# A nanobody against a HicB-like antitoxin

The starting design is a nanobody that lies across strands and helices of its target, a HicB-like antitoxin domain-containing protein from unclassified Acidobacteriota.

Target sequence: MGGARTMDYPVLLTPDDNNTIRVSFPDFPEAHTFGDTTDEALVRAKDALATVIDAYIKDRRPVPRPSTRTADHLVRLPALTCSKIQLYETMRVRKVRKSDLAKLLNWHLPQVDRLIDVHHDSRLDQIEAAFSAMGKRLIFSVEDFEADSIKRALQASTRAAKATPRSRRTVRGRKAGAASTR

Starting nanobody: EVQLQASGGGFVQPGGSLRLSCAASGYTVSTYDMGWFRQAPGKEREFVSAITSGSSDRTYYADSVKGRFTISRDNSKNTVYLQMNSLRAEDTATYYCAPPTKKPHLILGGVFDYWGQGTQVTVSS

Predicted complex (target, then binder):
Amino acid sequence: MGGARTMDYPVLLTPDDNNTIRVSFPDFPEAHTFGDTTDEALVRAKDALATVIDAYIKDRRPVPRPSTRTADHLVRLPALTCSKIQLYETMRVRKVRKSDLAKLLNWHLPQVDRLIDVHHDSRLDQIEAAFSAMGKRLIFSVEDFEADSIKRALQASTRAAKATPRSRRTVRGRKAGAASTR
Amino acid sequence: EVQLQASGGGFVQPGGSLRLSCAASGYTVSTYDMGWFRQAPGKEREFVSAITSGSSDRTYYADSVKGRFTISRDNSKNTVYLQMNSLRAEDTATYYCAPPTKKPHLILGGVFDYWGQGTQVTVSS
């Protein structure tokens, strides 16, 4: 089993002479986007990733897994998007067609189409039902996000009060997260 | 369906100049971001340059071509250009213009569609 790899895709930000930033994607060399600031570039990178992944799914190609290579920035796809990608990959690997899954679930084909459409806002219980029909269960974890900036804020608050949250680790790990807020 | 035809390649000595053209049909170049990619024999296709849609054209360049290449757009001719100056042997490649996507600020190069044959640029003494 491919394990619980994160859907954190590395992105490369290259400043340009025009006070702009070019974004490239090591796992999708054909995709490029641009922004005026690091924050804007990363927001657009997220949209670009969703768009290129949608193209892979529509072409019935394997979706590249995020490489583990070091990059200055990681872009995390939303959890719903990740579940849809994993559903598609499960169907592809097990050679389960959309019509097969629709029959297993006693659903109409368009309901299955929507589950692997990364732009559709699908219900989690339907995603779980689709995985269960293929003998799979979703496993979720929650970890600290932007741990360094949150740690600094909580350390300032801890001089008055309390302990910082922890991310999930093997032994005594910590996690460096994305720099920006929402 | 969108069709893109790159032209204007040729043979040039090092230090010379060429201007490539990308003529589009089936869409309007002012509406979409456009880009250039190149591929040398035995190498992967690489990004060269892009120009964004909108009221002020933003341009982007690979590090290897900055200061030597200029991308531009002529909306009246529905054409994107790549002016290549101070050409080097390393610029030898087939040059392709990238097809548009419907997403603003996204250029998808090469892998999914037929792009035509491109235009050959050869820089040799």

Numbering is sequential along each chain, with no antibody scheme. All structures and binding outcomes here are computer predictions, not measurements.

CDR3 makes most of the contacts. Its Ile107 pairs backbones with target His32, while Leu106 and Leu108 rest against helical target residues Ala48, Thr51 and Val52. Binder Phe47 and Tyr60 cover the target's strands, and binder Arg58 forms a salt bridge with target Asp36. Each variant is compared with the template, the best design up to that point.

## K103R and L108F

This pair is expected to leave affinity about the same. Arg103 keeps the lysine's salt bridge to target Asp47 and adds hydrogen bonds to target Thr51 and His119. Phe108 retains the leucine's contacts and also reaches target Ala55. These additions bring no clear benefit, and the template stays.

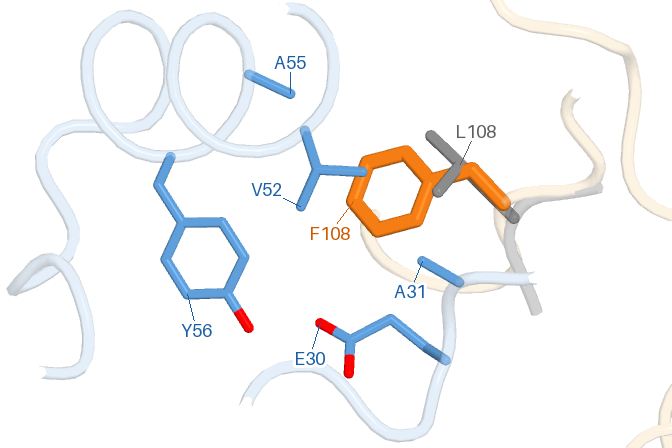
L108F beside target Glu30, Val52 and Ala55, with the old side chain gray, the new one orange and target residues blue. Throughout, dashed lines are the polar contacts of just the one model drawn; the text counts only contacts that most of the models share.

## T59S and L106P

The variant is expected to be a weaker binder, and it has no reliable pose. In the template, Thr59 in CDR2 makes a backbone hydrogen bond to target Asn18, and Leu106 lies on target Ala48 and Thr51. Proline could distort CDR3 while covering less of that helix.

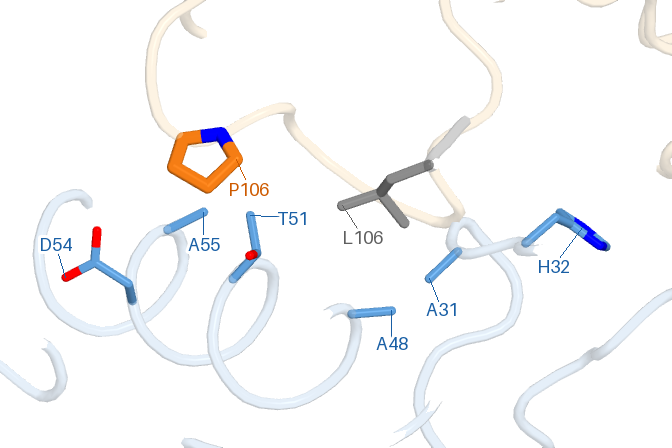
L106P overlaid on the template's pose near target Ala48 and Thr51.

## H105Q and L106Q

Together, these mutations are expected to reduce affinity. No dependable placement emerges. They remove the His105 ring, which lies against target Arg44, and put a polar amide where leucine covers target Ala48, probably a poor match for that small nonpolar side chain.

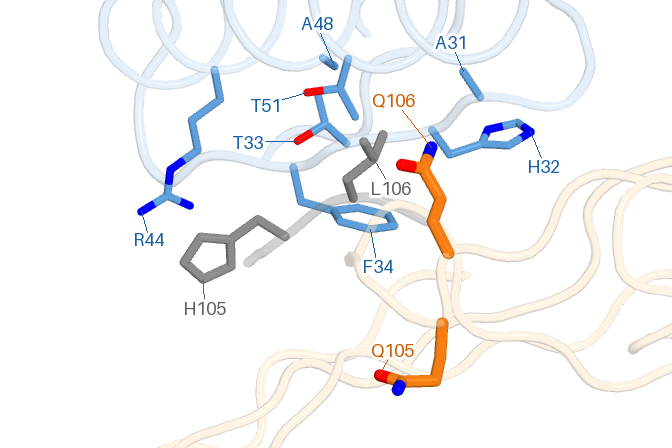
H105Q and L106Q overlaid on the template's pose near target Arg44, Ala48 and Thr51.

## L108F and Y114R

This variant is expected to be a much stronger binder and becomes the template. Tyr114 has no steady partner, whereas Arg114 forms a salt bridge with target Asp59. Phe108 again extends to target Ala55. Since L108F brought no net gain alongside K103R, the new charge pair is the likelier cause, though neither mutation is tested alone.

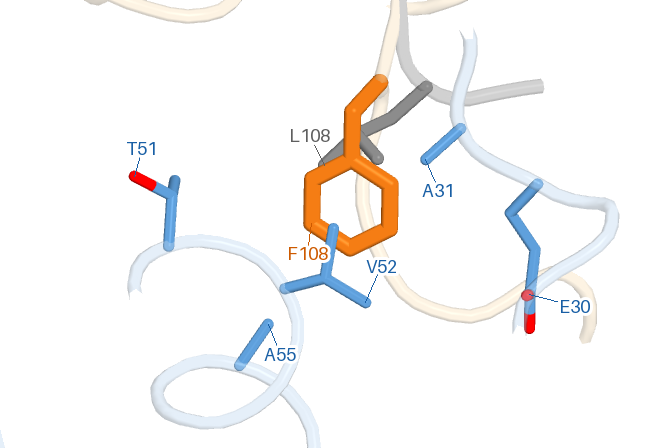
L108F among target Glu30, Ala31, Val52 and Ala55.

## I107L and V111L

These two mutations are expected to enhance affinity, and both carry forward. Leu107 preserves the backbone pairing with target His32 and the contact with target Phe34. Leu111 keeps the valine's hold on target Tyr56 and Arg61 and adds Asp59, so its longer reach may fill this patch better.

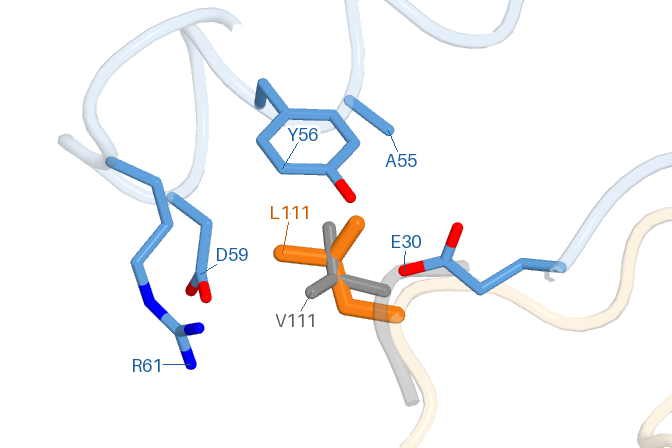
V111L beside target Tyr56, Asp59 and Arg61.

## F112L and R114I

A large drop in affinity is expected from this pair. Neither new side chain holds steady contact. Phe112's packing against target Pro29 and Glu30 disappears, as does Arg114's salt bridge to target Asp59, which isoleucine cannot form. Binder Leu111 also leaves target Tyr56 and Arg61.

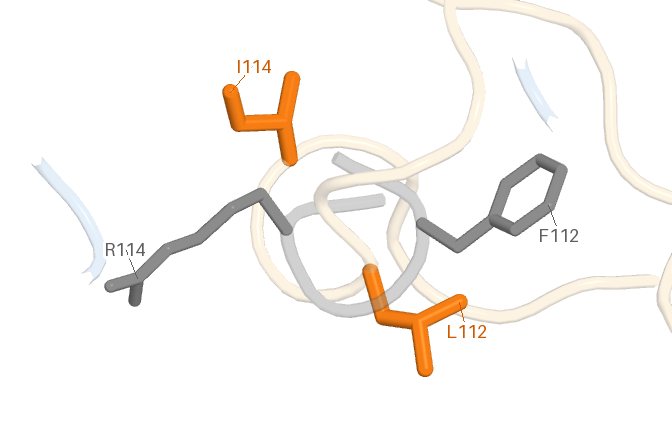
F112L and R114I, with the template overlaid on the variant's pose.

## L106Y and G109R

The result is expected to be a much weaker binder. The model cannot place it with confidence. Tyrosine may be too bulky for Leu106's site against target Ala48 and Thr51. Gly109 has no steady contact to lose, but arginine there could alter the loop's shape.

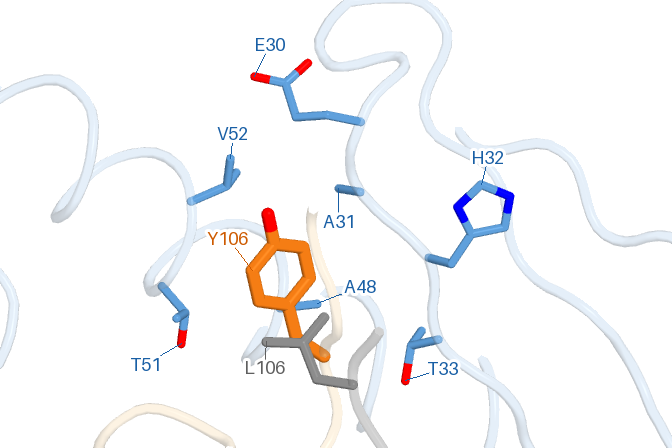
L106Y near target Ala31, Ala48 and Thr51.

## L107I and R114Y

Restoring these two starting residues is expected to reduce affinity sharply. Ile107 makes the same contacts as leucine with target His32 and Phe34, but Tyr114 gives up the salt bridge to target Asp59. That contrast suggests the charge at 114 matters more.

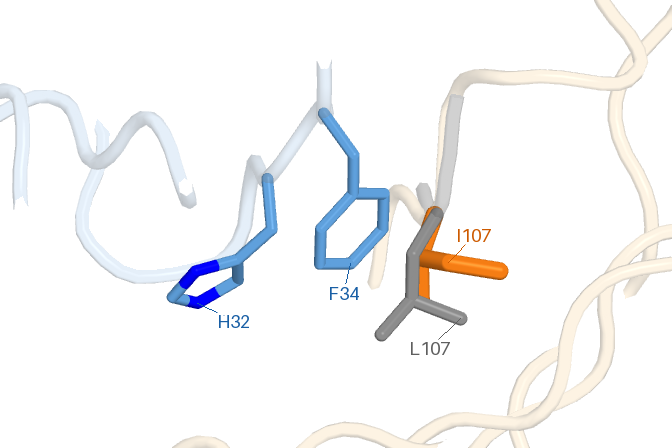
L107I beside target His32 and Phe34.

## R58G and G109S

Expected affinity falls steeply with this pair. Ser109 gains a backbone hydrogen bond to target Glu30, but Gly58 loses the arginine's salt bridge to target Asp36 and its packing on target Thr20. Binder Thr59 also releases target Asn18, suggesting that CDR2 has lost an anchor.

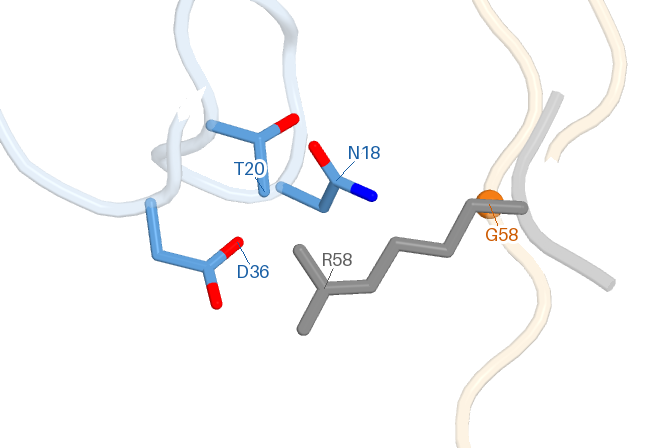
R58G near target Asn18, Thr20 and Asp36.

## D57G, L106V, G109L and F112R

This combination is expected to be a stronger binder, so it becomes the template. Val106 keeps target Ala48 and Thr51 and adds Asp47, while Leu109 gains a backbone hydrogen bond to target Glu30. Position 57 has no steady contact before or after. Arg112 gives up the phenylalanine's packing on target Pro29 and Glu30, which appears dispensable here. All four mutations make the binder more positive or reshape CDR3, and none can be credited alone.

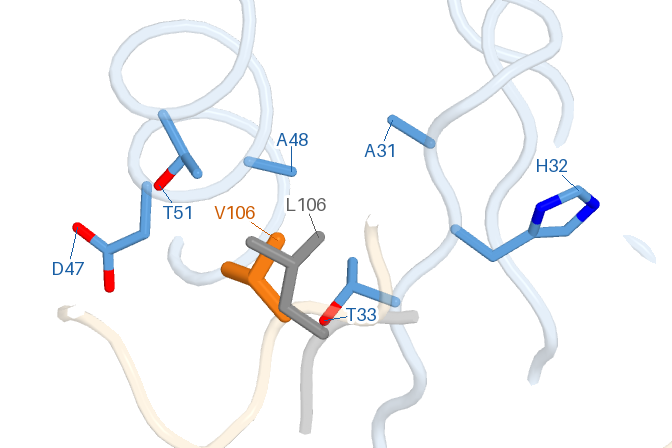
L106V against target Asp47, Ala48 and Thr51.

## K103R and L111W

These mutations are expected to reduce affinity greatly. Arg103 adds a salt bridge to target Asp47, which the lysine only rests against in this template. However, Leu111 spans target Ala55, Tyr56, Asp59 and Arg61, and Trp111 retains only Ala55. The large indole probably cannot sit where leucine does.

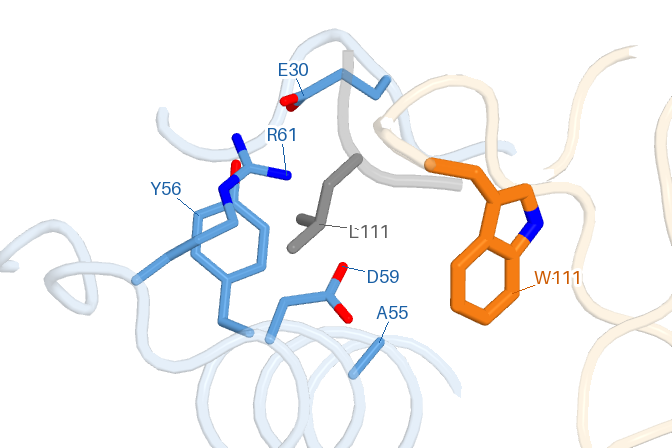
L111W near target Ala55, Tyr56, Asp59 and Arg61.

## F108P and L111Y

A much weaker binder is expected, with no convincing pose. Proline removes the ring covering target Glu30, Val52 and Ala55 and constrains the CDR3 backbone. Tyrosine may also be too large for Leu111's site by target Tyr56.

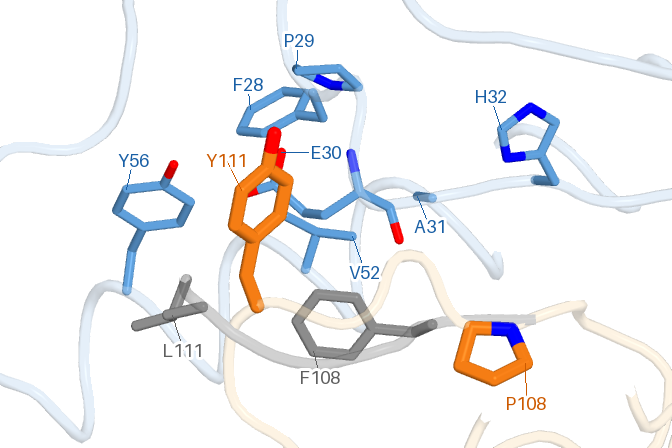
F108P and L111Y overlaid on the template's pose near target Glu30, Val52 and Tyr56.

## T101P and G110N

This pair is expected to weaken affinity considerably. Gly110 only grazes target Glu30, while Asn110 gains a hydrogen bond to target Asp59. Pro101 loses most of the threonine's contact with target Thr51, and binder Val106 leaves target Asp47. Adding a proline and removing a glycine may strain the loop more than the new bond repays.

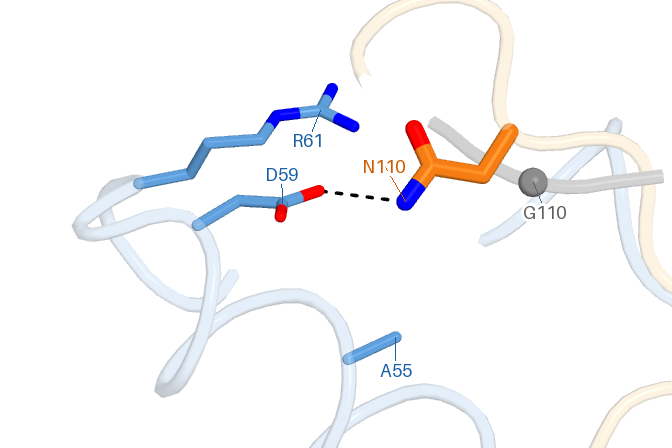
G110N beside target Ala55, Asp59 and Arg61.

## T52F, K102H, L107Y and F108Y

The variant is expected to be a far weaker binder. Its position on the target is uncertain. Thr52 and Leu107 both touch target Phe34, where two added rings could cause crowding, and Tyr108 could bring a hydroxyl into the nonpolar patch at target Val52. His102 should ease the lysine's repulsion with target Lys58, but any benefit is outweighed.

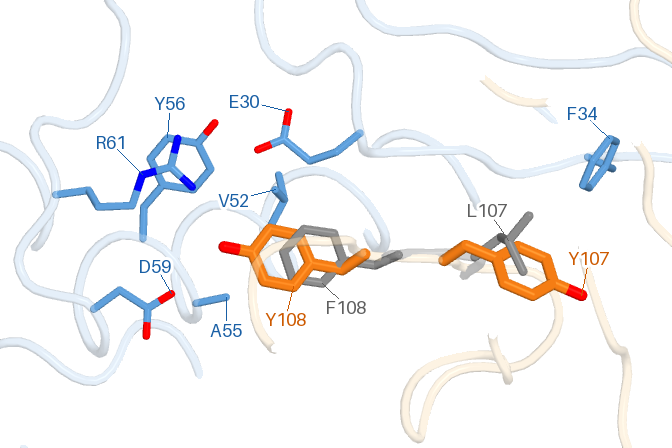
L107Y and F108Y near target Phe34, Val52 and Ala55.

## G110Y and L111D

Affinity is expected to be much lower with these mutations. Tyr110 lies against target Ala55, Asp59 and Arg61 and hydrogen-bonds to Arg61, taking over part of Leu111's footprint. Asp111 makes no steady contact, plausibly because a carboxylate suits neither the ring of target Tyr56 nor the charge of target Asp59.

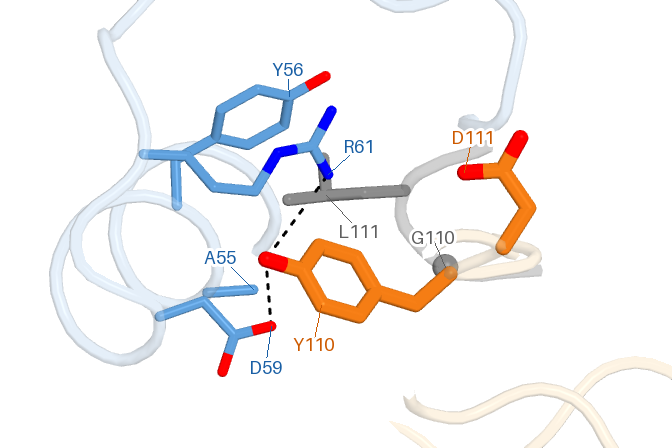
G110Y and L111D near target Tyr56, Asp59 and Arg61, with the template overlaid on the variant's pose.

## H105G and R114Y

These mutations are expected to give a much weaker binder. Gly105 keeps the backbone hydrogen bond to target Thr33 but loses the histidine's packing on target Arg44 and Asp47 and its hydrogen bond to Asp47. Tyr114 again forfeits the salt bridge to target Asp59. Either loss could be responsible.

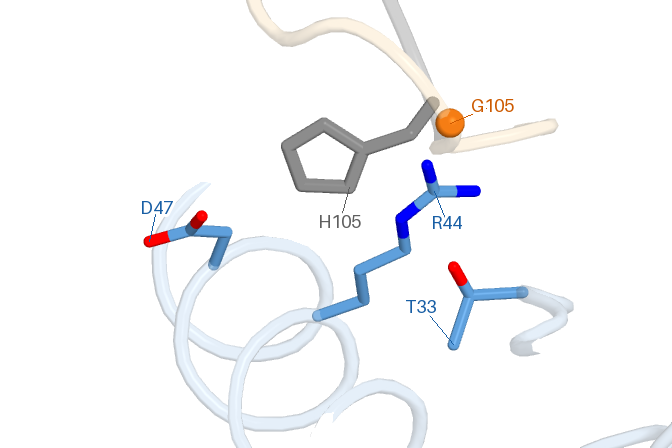
H105G near target Thr33, Arg44 and Asp47.

## G110V and L111P

A marked reduction in affinity is expected, and no pose is trustworthy. Valine and proline both restrict the backbone, which may prevent the turn that sets Leu111 against target Ala55 and Tyr56.

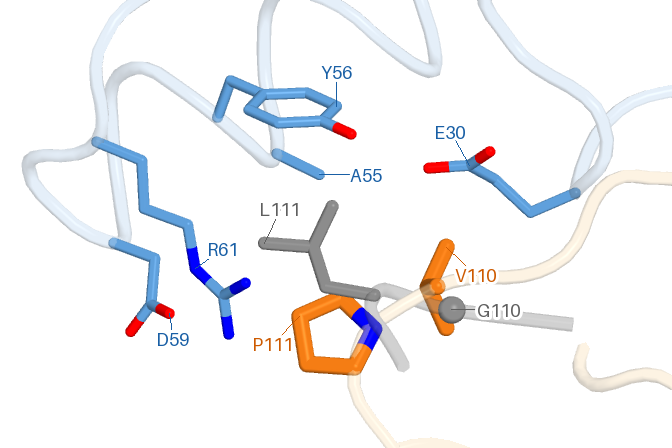
G110V and L111P overlaid on the template's pose near target Ala55, Tyr56 and Arg61.

## T59Q, T101N, L111I and D113L

This set is expected to reduce affinity substantially, and the model finds no settled pose. Leu113 cannot keep the aspartate's salt bridge to target Arg61, although it removes a like charge near target Asp59. The other mutations alter residues touching target Asn18, Thr51 and Tyr56. The contacts do not single out a cause.

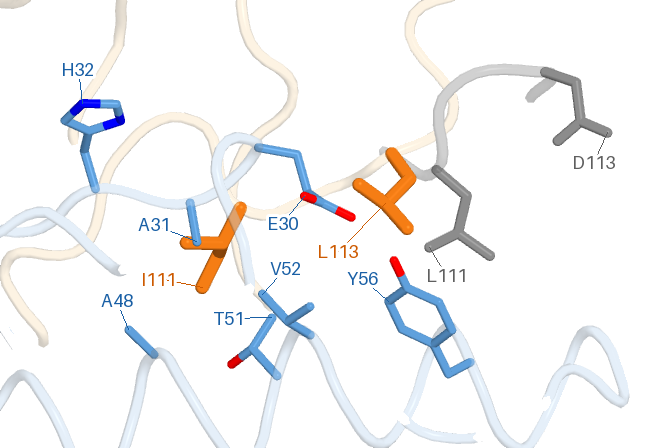
L111I and D113L overlaid on the template's pose, with target Glu30, Val52 and Tyr56 drawn.

## The resulting design

The best design carries D57G, L106V, I107L, L108F, G109L, V111L, F112R and Y114R. It is expected to be a much stronger binder than the start, and its interface is predicted with confidence.

Final nanobody: EVQLQASGGGFVQPGGSLRLSCAASGYTVSTYDMGWFRQAPGKEREFVSAITSGSSGRTYYADSVKGRFTISRDNSKNTVYLQMNSLRAEDTATYYCAPPTKKPHVLFLGLRDRWGQGTQVTVSS

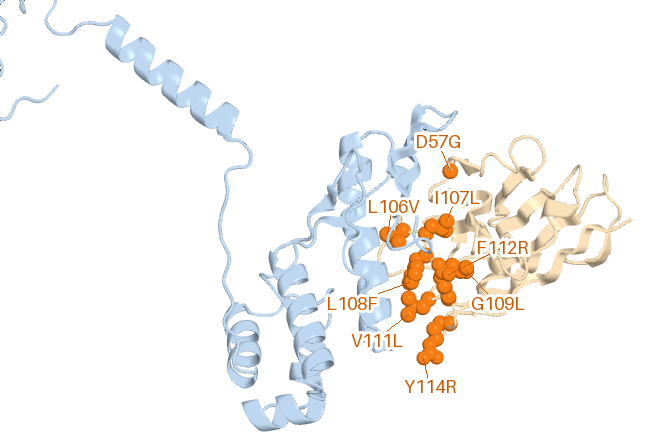
The final complex, with the target pale blue, the binder pale orange and mutated side chains as orange spheres.

## What the target wants

The predictions favor a CDR3 that pairs its backbone with target Glu30, His32 and Thr33 while laying nonpolar side chains along the adjacent helix. In the binder, that means valine or leucine at 106, leucine or isoleucine at 107, phenylalanine or leucine at 108, and leucine at 111, against target Tyr56.

Around this core, they favor binder Arg114 opposite target Asp59, Arg58 opposite target Asp36, and His105 against target Arg44 and Asp47. Binder Phe47 and Tyr60 cover target Phe34 throughout or in the final model, while position 112 needs no steady contact.

The predictions disfavor prolines in CDR3, large rings at 106, 107 or 111, glutamine at 106, aspartate at 111, and replacing Gly110 or Arg114. Because every variant combines mutations, these single-position preferences remain inferences.